Student: The target is a four helix bundle protein from Dyadobacter: MRLEDLQIYQMAMKLGEDVWQIISEWSYWDKEAFGKQLIRAADSIAANLAEGFGRYHLKDSLNFCYYSRGSLKETISWLTKACNRNLLSKEKFEELTQLCNTLSIKLNNYIKTLRVPNFTVNK

The starting nanobody, numbered sequentially, is: EVQLVESGGGLVQAGESLRLSCAASGSSGVIYAMGWYRQPPGKQREGVAAINILDYTFYAESVKGRFAISKANAKNTVYLQMNSLRPEDTAVYYCKVWDEDGDYWGQGTQVTVSS

Predicted complex (target, then binder):
Amino acid sequence: MRLEDLQIYQMAMKLGEDVWQIISEWSYWDKEAFGKQLIRAADSIAANLAEGFGRYHLKDSLNFCYYSRGSLKETISWLTKACNRNLLSKEKFEELTQLCNTLSIKLNNYIKTLRVPNFTVNK
Amino acid sequence: EVQLVESGGGLVQAGESLRLSCAASGSSGVIYAMGWYRQPPGKQREGVAAINILDYTFYAESVKGRFAISKANAKNTVYLQMNSLRPEDTAVYYCKVWDEDGDYWGQGTQVTVSS
Repeated sequence: MRLEDLQIYQMAMKLGEDVWQIISEWSYWDKEAFGKQLIRAADSIAANLAEGFGRYHLKDSLNFCYYSRGSLKETISWLTKACNRNLLSKEKFEELTQLCNTLSIKLNNYIKTLRVPNFTVNK
Repeated sequence: EVQLVESGGGLVQAGESLRLSCAASGSSGVIYAMGWYRQPPGKQREGVAAINILDYTFYAESVKGRFAISKANAKNTVYLQMNSLRPEDTAVYYCKVWDEDGDYWGQGTQVTVSS
């Protein structure tokens, strides 16, 4: 099974690309003051999933999944700020946050399933 | 819809071995984990062994060292090699599969270990 076959990874990669396209049209100042933080958070979602997928210890893999989930929350926060500051239309904001919400649900399912419910986790 | 086909159960004597298999079909999504649960007579269903997408294996303490779980990703099939079987391993064994969208149970296969 390859990382690129995971739906959550594909969705995270798409989110990063969508954010990249949005910030590419911002002024230099807005990119420097705000855009860098947004794209770092957005790209970290997929990057953390990738790092966790490459780990052999379950605890490490789970920790990187938690980092990915944290980056997803941070991305939502930056998108909210972008919308409030008129750097992102309300329509586009709603589109992206719907993707984020769907990804959040699927990511939580992945995390839960990596631990395999109803087993005592012994390392 | 995901369908699970279990095989390999039966009646054996203590100390003998059995190999269970479970093939998943109809899944259009990535399988996150596959495993085996069992329900002994008059008891609640309990986990036996599981393997996740990262190849981490999980075993109940009562079966460690005797049972081995493995999978064939190309066939969406999970196997449970049960060695050194004991009468207390007598149970209905259920396959369980988790994919991207949900989880699914097999119909169960009876394993009976006589002394």

All structures here are models, so every effect on binding is a prediction rather than a measurement.

Student: What does Y56->L do in the binder's CDR2?

Tutor: The tyrosine lies against target Y56, H57 and L58 and hydrogen-bonds to their backbone. Predicted binding is reduced. Leucine reaches only target L58, probably because it is shorter and has no hydroxyl.

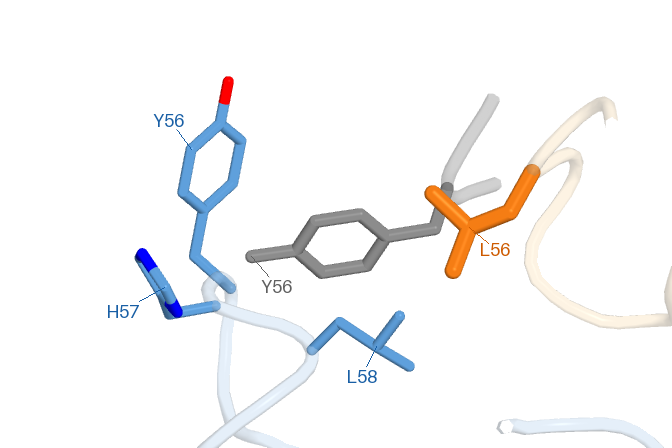
Binder Y56->L beside target Y56, H57 and L58, with the old side chain gray, the new one orange and target residues blue. These views use one predicted model apiece and draw its polar contacts as dashes; the text goes by what most predictions agree on, which may be fewer bonds.

Student: And N52->Q/D55->N, also in CDR2?

Tutor: N52 touches target L114 and bonds to its backbone, while D55 has no stable partner. This variant outperforms in silico and becomes the parent sequence. Q52 hydrogen-bonds to target T113 and rests against T113 and L114; N55 stays free. The longer amide may suit this site, though the swaps are not separated.

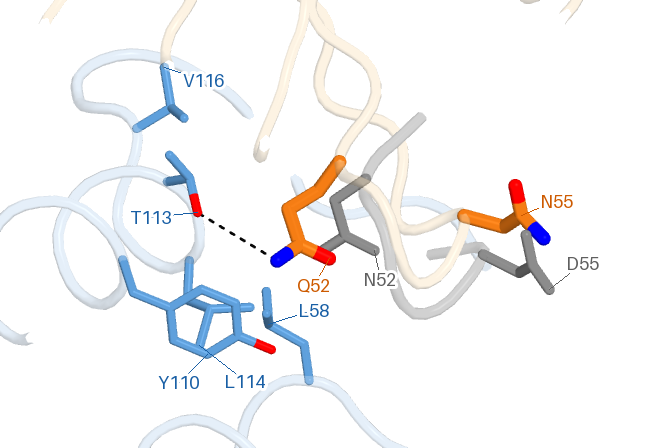
N52->Q/D55->N near target T113 and L114.

Student: What about Y56->Q?

Tutor: Binder Y56 now bonds to target S61 and the backbone of R55, Y56 and H57, with contacts extending to L58, L114 and K123. Predicted affinity is much lower. Glutamine keeps only a bond to the target's Y56 backbone, suggesting that polarity cannot replace the ring's broad surface.

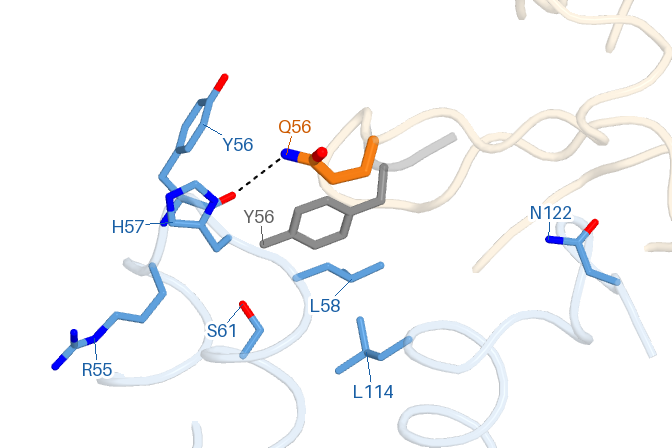
Y56->Q with target R55, Y56, H57, L58 and S61.

Student: How does T57->I/F58->L fare?

Tutor: T57 bonds to the backbone of target N122, and F58 covers target L58, V116, F119 and V121. The pair is predicted to be strongly damaging. I57 has no lasting contact, and the new leucine meets only F119. Either the lost bonding or the thinner hydrophobic cover could be responsible.

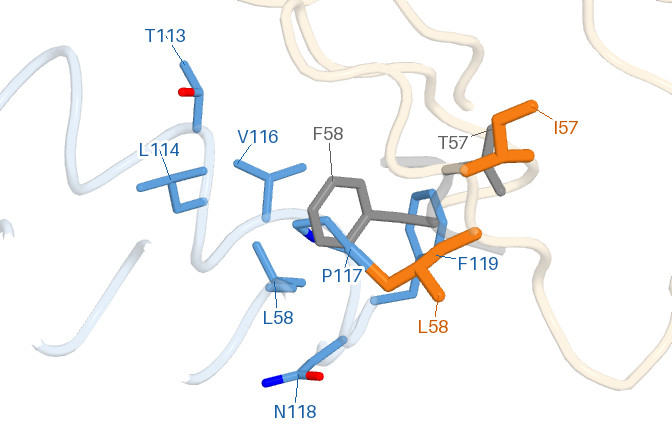
T57->I/F58->L near target L58, V116 and F119.

Student: Suppose we make Y32->S/Y56->I?

Tutor: Y32, in CDR1, lies on the target helix at N109, Y110 and T113, while binder Y56 holds the loop around target H57. Predicted binding is sharply reduced, and no reliable pose emerges. Removing both rings plausibly weakens separate anchors at once.

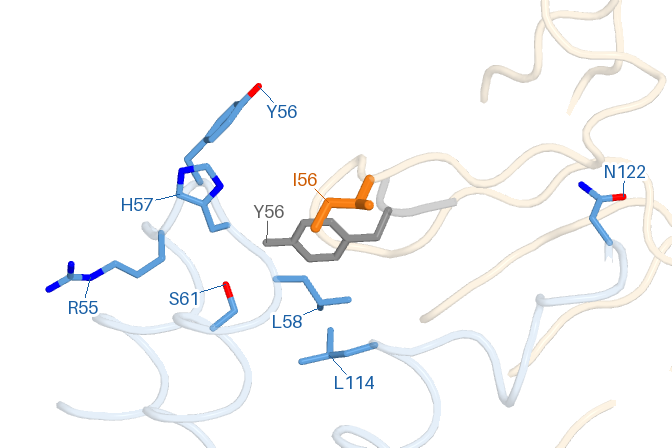
The Y56->I swap near target H57, L58 and S61.

Student: And Y32->D/F58->Y?

Tutor: Y32 covers that helix, and F58 the hydrophobic patch around target V116 and F119. The variant underperforms badly in silico. Its placement is too uncertain to read contacts, though a charge replacing one ring and a hydroxyl added to the other could each disturb the packing.

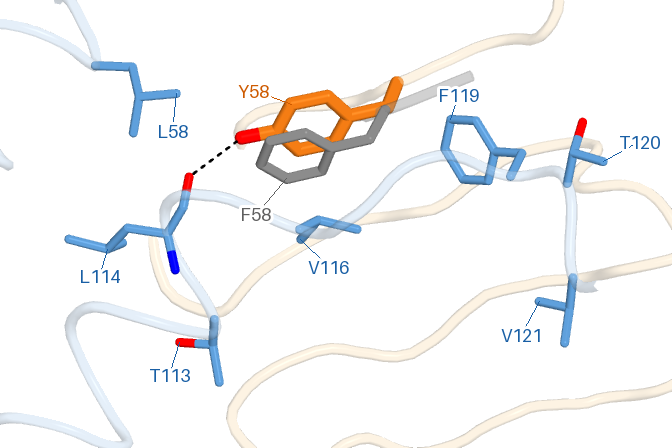
The F58->Y swap near target L58, V116, F119 and V121.

Student: What does Y56->L do now that the parent sequence has Q52 and N55?

Tutor: The tyrosine here spans the target loop, S61, L114 and K123. The swap is predicted to be deleterious. Leucine again touches only target L58, so hydrophobicity alone seems insufficient.

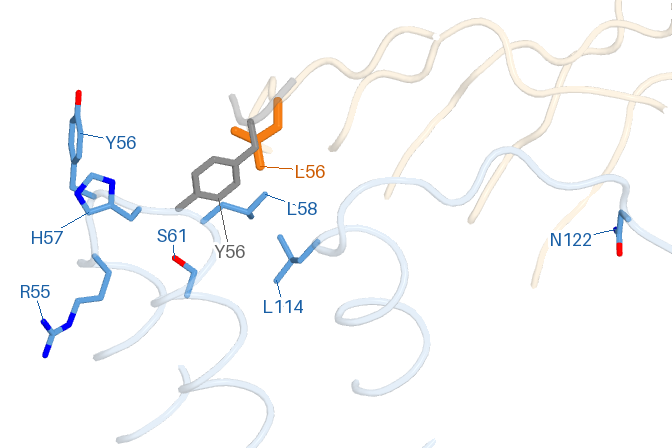
Y56->L with target H57, L58, S61 and L114.

Student: What happens with A50->F/F58->I?

Tutor: In CDR2, A50 touches target F119, and F58 spans target L58, V116, F119 and V121. Predicted affinity is far lower. Both new side chains settle on P117 and F119, and binder Y56 loses target S61 and L114. A ring at 50 apparently does not make up for the one removed at 58.

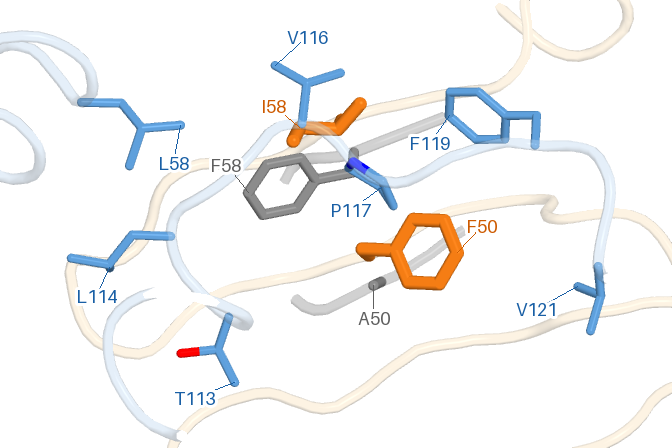
A50->F/F58->I near target V116, P117 and F119.

Student: What about Y32->R/I53->L?

Tutor: Y32 rests on target N109, Y110 and T113, and I53 on target M1. This is predicted to be severely damaging, with no dependable pose. I53->L is chemically milder, which casts suspicion on the arginine, but this pair cannot settle that.

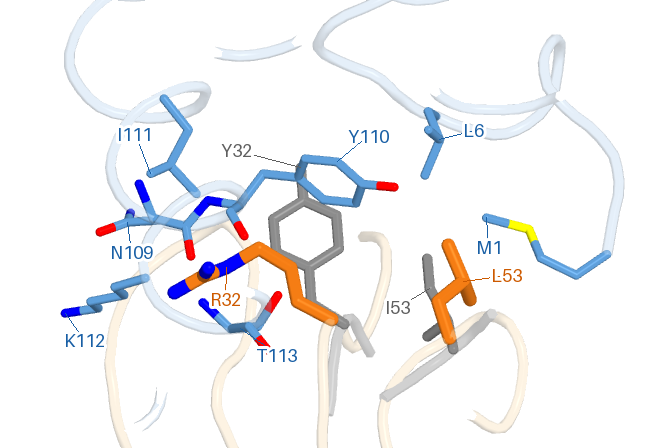
Y32->R/I53->L laid onto the parent's pose, near target M1, N109, Y110 and T113.

Student: And Y59->V/E100->Q?

Tutor: Y59 pairs backbones with target T120 and touches N122. E100, in CDR3, touches target Q7 and bonds through its backbone to N109. Predicted binding is improved, and both swaps enter the parent sequence. The backbone bonds survive, while Q100 adds hydrogen bonds to target Q7 and K106. A neutral amide can both donate and accept, which may help, although V59 could share the credit.

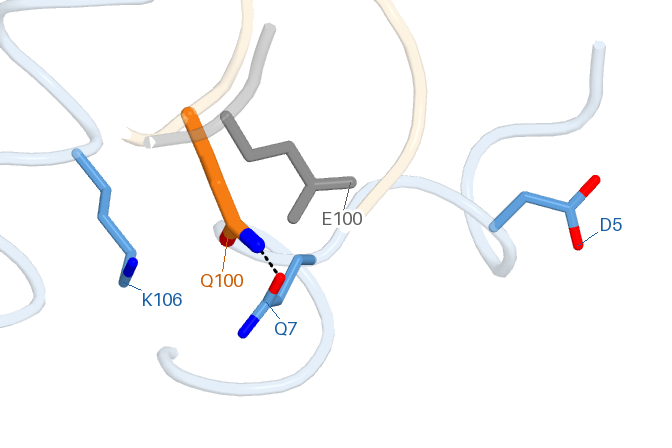
The E100->Q swap with target D5, Q7 and K106.

Student: How about Y56->M/G102->A?

Tutor: Binder Y56 still bonds to the target loop and S61, whereas G102 in CDR3 only grazes target N109. The variant falls far below the parent sequence in predicted affinity. Methionine retains just target L58, and A102 still only brushes N109. The missing tyrosine is the likelier cause.

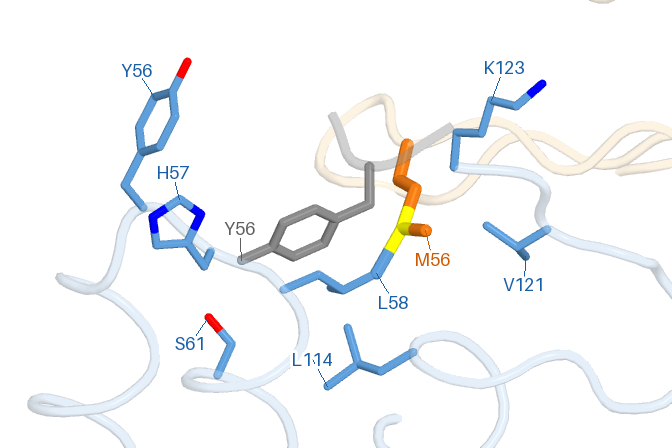
The Y56->M swap near target H57, L58, S61 and L114.

Student: And Y56->L alone, with V59 and Q100 present?

Tutor: The tyrosine bonds to target S61 and the R55 and Y56 backbone, and its contacts include L58 and L114. Predicted binding is greatly reduced. Leucine keeps only target L58 and the nanobody shifts, with F58 leaving target L114 and V121. The tyrosine may help set the whole orientation.

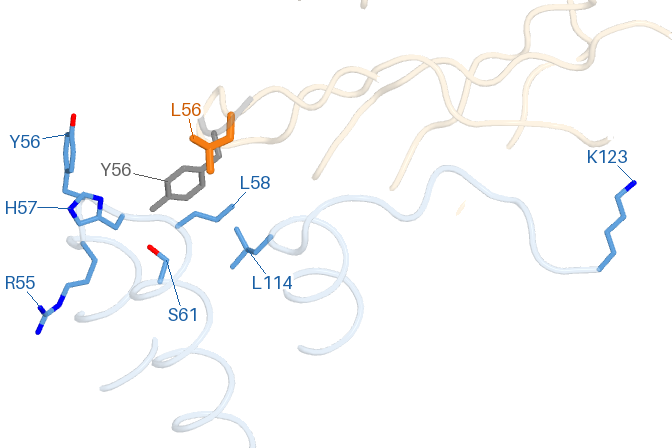
Y56->L with target R55, Y56, L58 and S61.

Student: What does Y56->N/T57->S give?

Tutor: Binder Y56 holds that same loop, and T57 pairs backbones with target N122. The pair is predicted to be highly deleterious. N56 hardly reaches target L58, S57 has no persistent partner, and the pose moves. These smaller side chains probably leave CDR2 poorly supported.

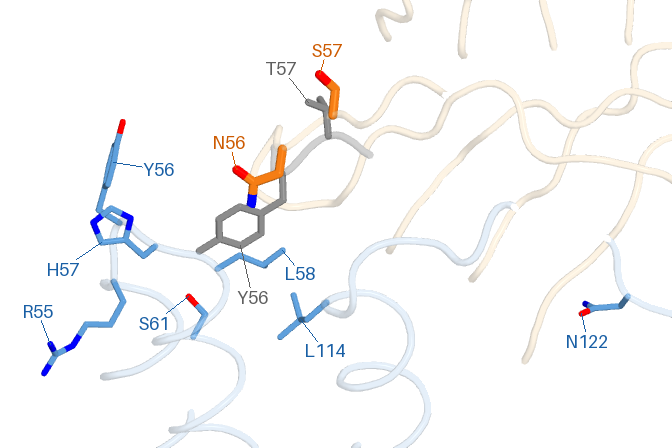
Y56->N/T57->S near target H57, L58 and N122.

Student: And I53->E/Q100->D?

Tutor: I53 touches target M1, while Q100 bonds to target Q7, K106 and N109. This underperforms heavily in silico, and the model finds no convincing pose. A charge may suit the methionine poorly, or aspartate may be too short for glutamine's bonds.

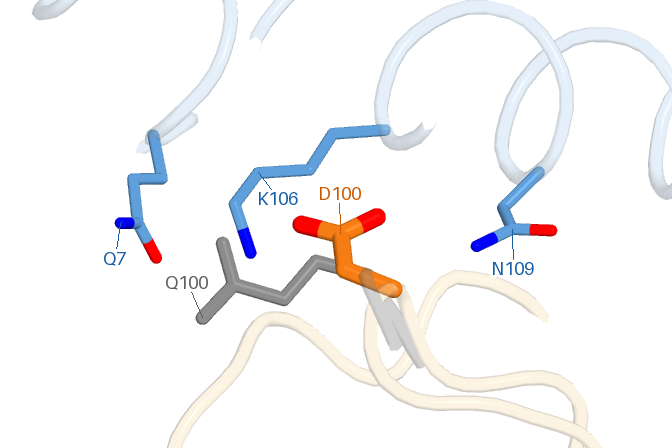
The Q100->D swap laid onto the parent's pose, with target Q7, K106 and N109.

Student: What about N55->P?

Tutor: N55 merely skims target K123. Predicted affinity is much lower with proline, which makes no steady contact, and Q100 loses its packing on target K106. The contacts hardly explain so large a drop; proline may distort the CDR2 turn beside binder Y56.

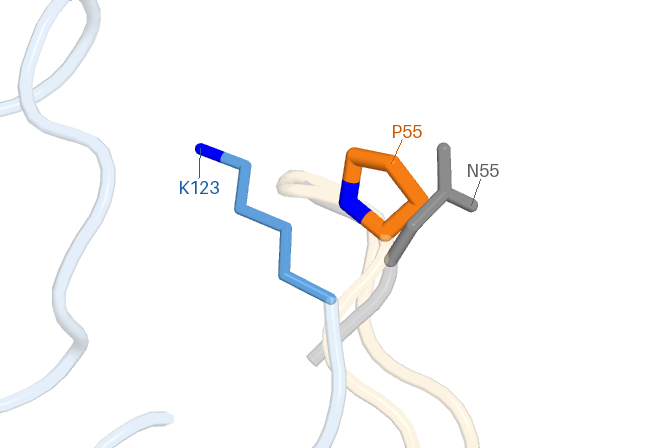
N55->P near target K123.

Student: How does V30->Q fare in CDR1?

Tutor: V30 touches target D5. The swap is predicted to be advantageous and joins the parent sequence. Glutamine hydrogen-bonds to the backbone of target D5 and Q7 and lies against L6 and Q7. Its reach and amide likely exploit backbone groups that valine's side chain cannot bond to, though binder Y56 loses its contact with target Y56.

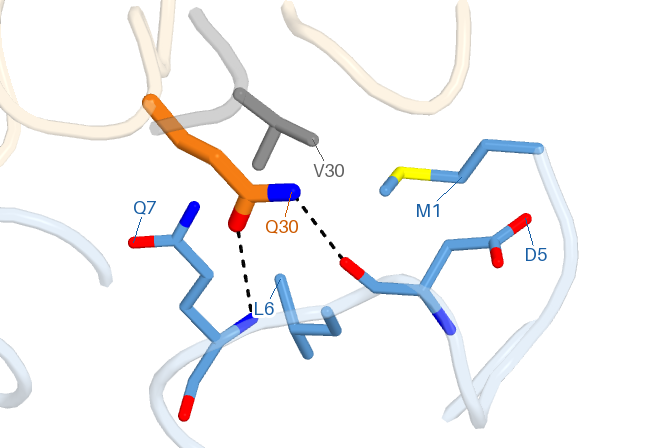
V30->Q with target M1, D5, L6 and Q7.

Student: And Y32->R by itself?

Tutor: Y32 still lies across target N109, Y110 and T113. Predicted binding is drastically reduced, and no credible pose remains. This swap is therefore enough without I53->L, suggesting the helix favors a flat ring over a flexible, charged chain.

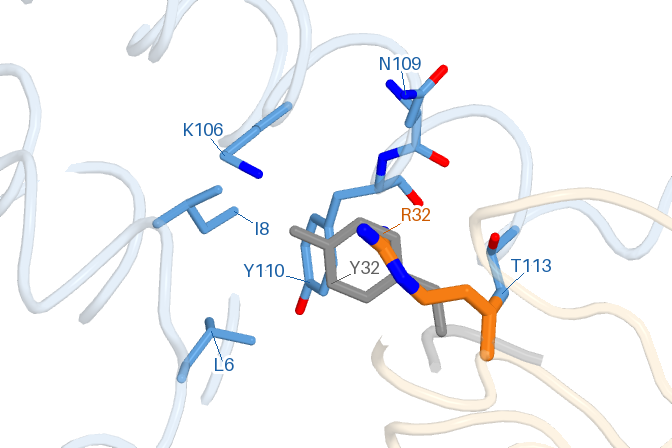
Y32->R near target N109, Y110 and T113.

Student: What happens with Y56->R/G102->A?

Tutor: Binder Y56 now bonds to the target's R55 backbone and rests on L58 and L114, while G102 skims target N109. The variant underperforms in silico. Arginine contacts only target L58, and A102 adds nothing evident. Length alone does not seem to reproduce the tyrosine's fit.

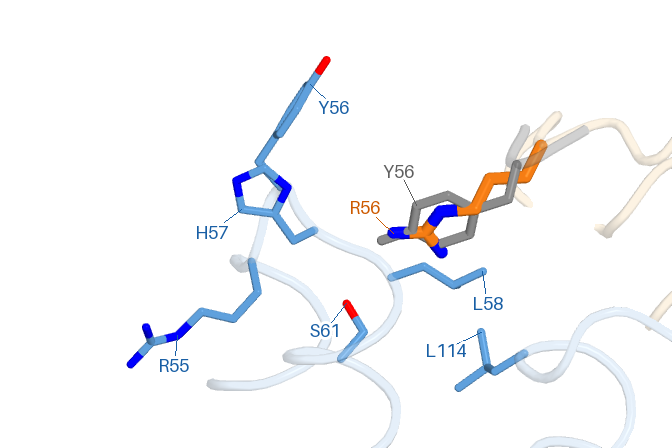
The Y56->R swap near target R55, L58 and L114.

Student: And I53->G/D103->G?

Tutor: I53 touches target M1, and D103 in CDR3 forms a salt bridge with target K112. The pair is predicted to be very damaging. Neither glycine holds a contact. Lost packing, lost charge pairing and looser loops could all contribute.

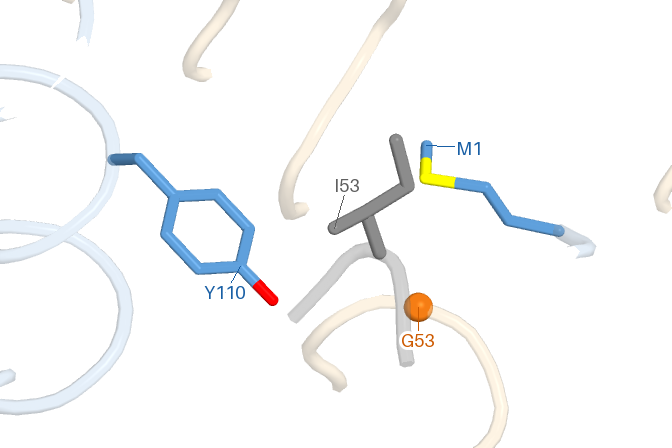
The I53->G swap near target M1 and Y110.

Student: Which design comes out best, and what does this target want?

Tutor: It carries V30->Q/N52->Q/D55->N/Y59->V/E100->Q, with a confidently modeled interface and predicted binding far better than the start: EVQLVESGGGLVQAGESLRLSCAASGSSGQIYAMGWYRQPPGKQREGVAAIQILNYTFVAESVKGRFAISKANAKNTVYLQMNSLRPEDTAVYYCKVWDQDGDYWGQGTQVTVSS

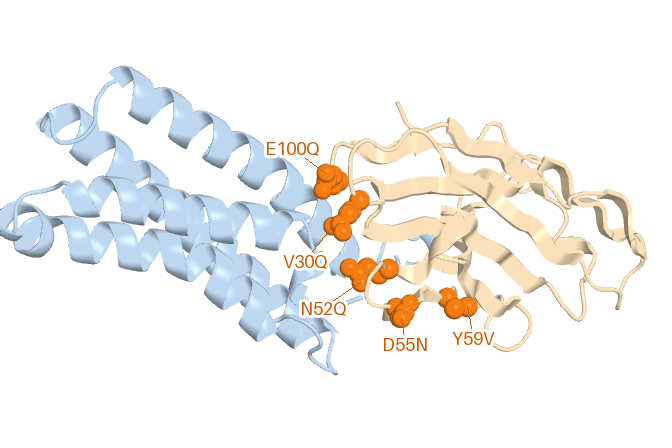
The final complex, with the target pale blue, the binder pale orange and side chains that differ from the start as orange spheres.

The predictions favor an aromatic core on the binder: Y32 on the target's N109, Y110 and T113; Y56 bonding to the target's R55 backbone and lying on L58 and L114; and F58 over target L58, V116, P117 and F119. The evidence is firmest for Y32 and Y56, since F58 changes only in pairs.

Around that core, they favor glutamines that reach hydrogen-bond partners: Q30 to the target's D5 and Q7 backbone, Q52 to target T113, and Q100 to target Q7. Only Q30's benefit is isolated. The best model also keeps hydrophobic I53 on target M1, and acidic D101 and D103 paired with target K106 and K112.

They disfavor replacing either tyrosine, putting proline at binder position 55, and the paired swaps that remove F58, T57, I53 or D103.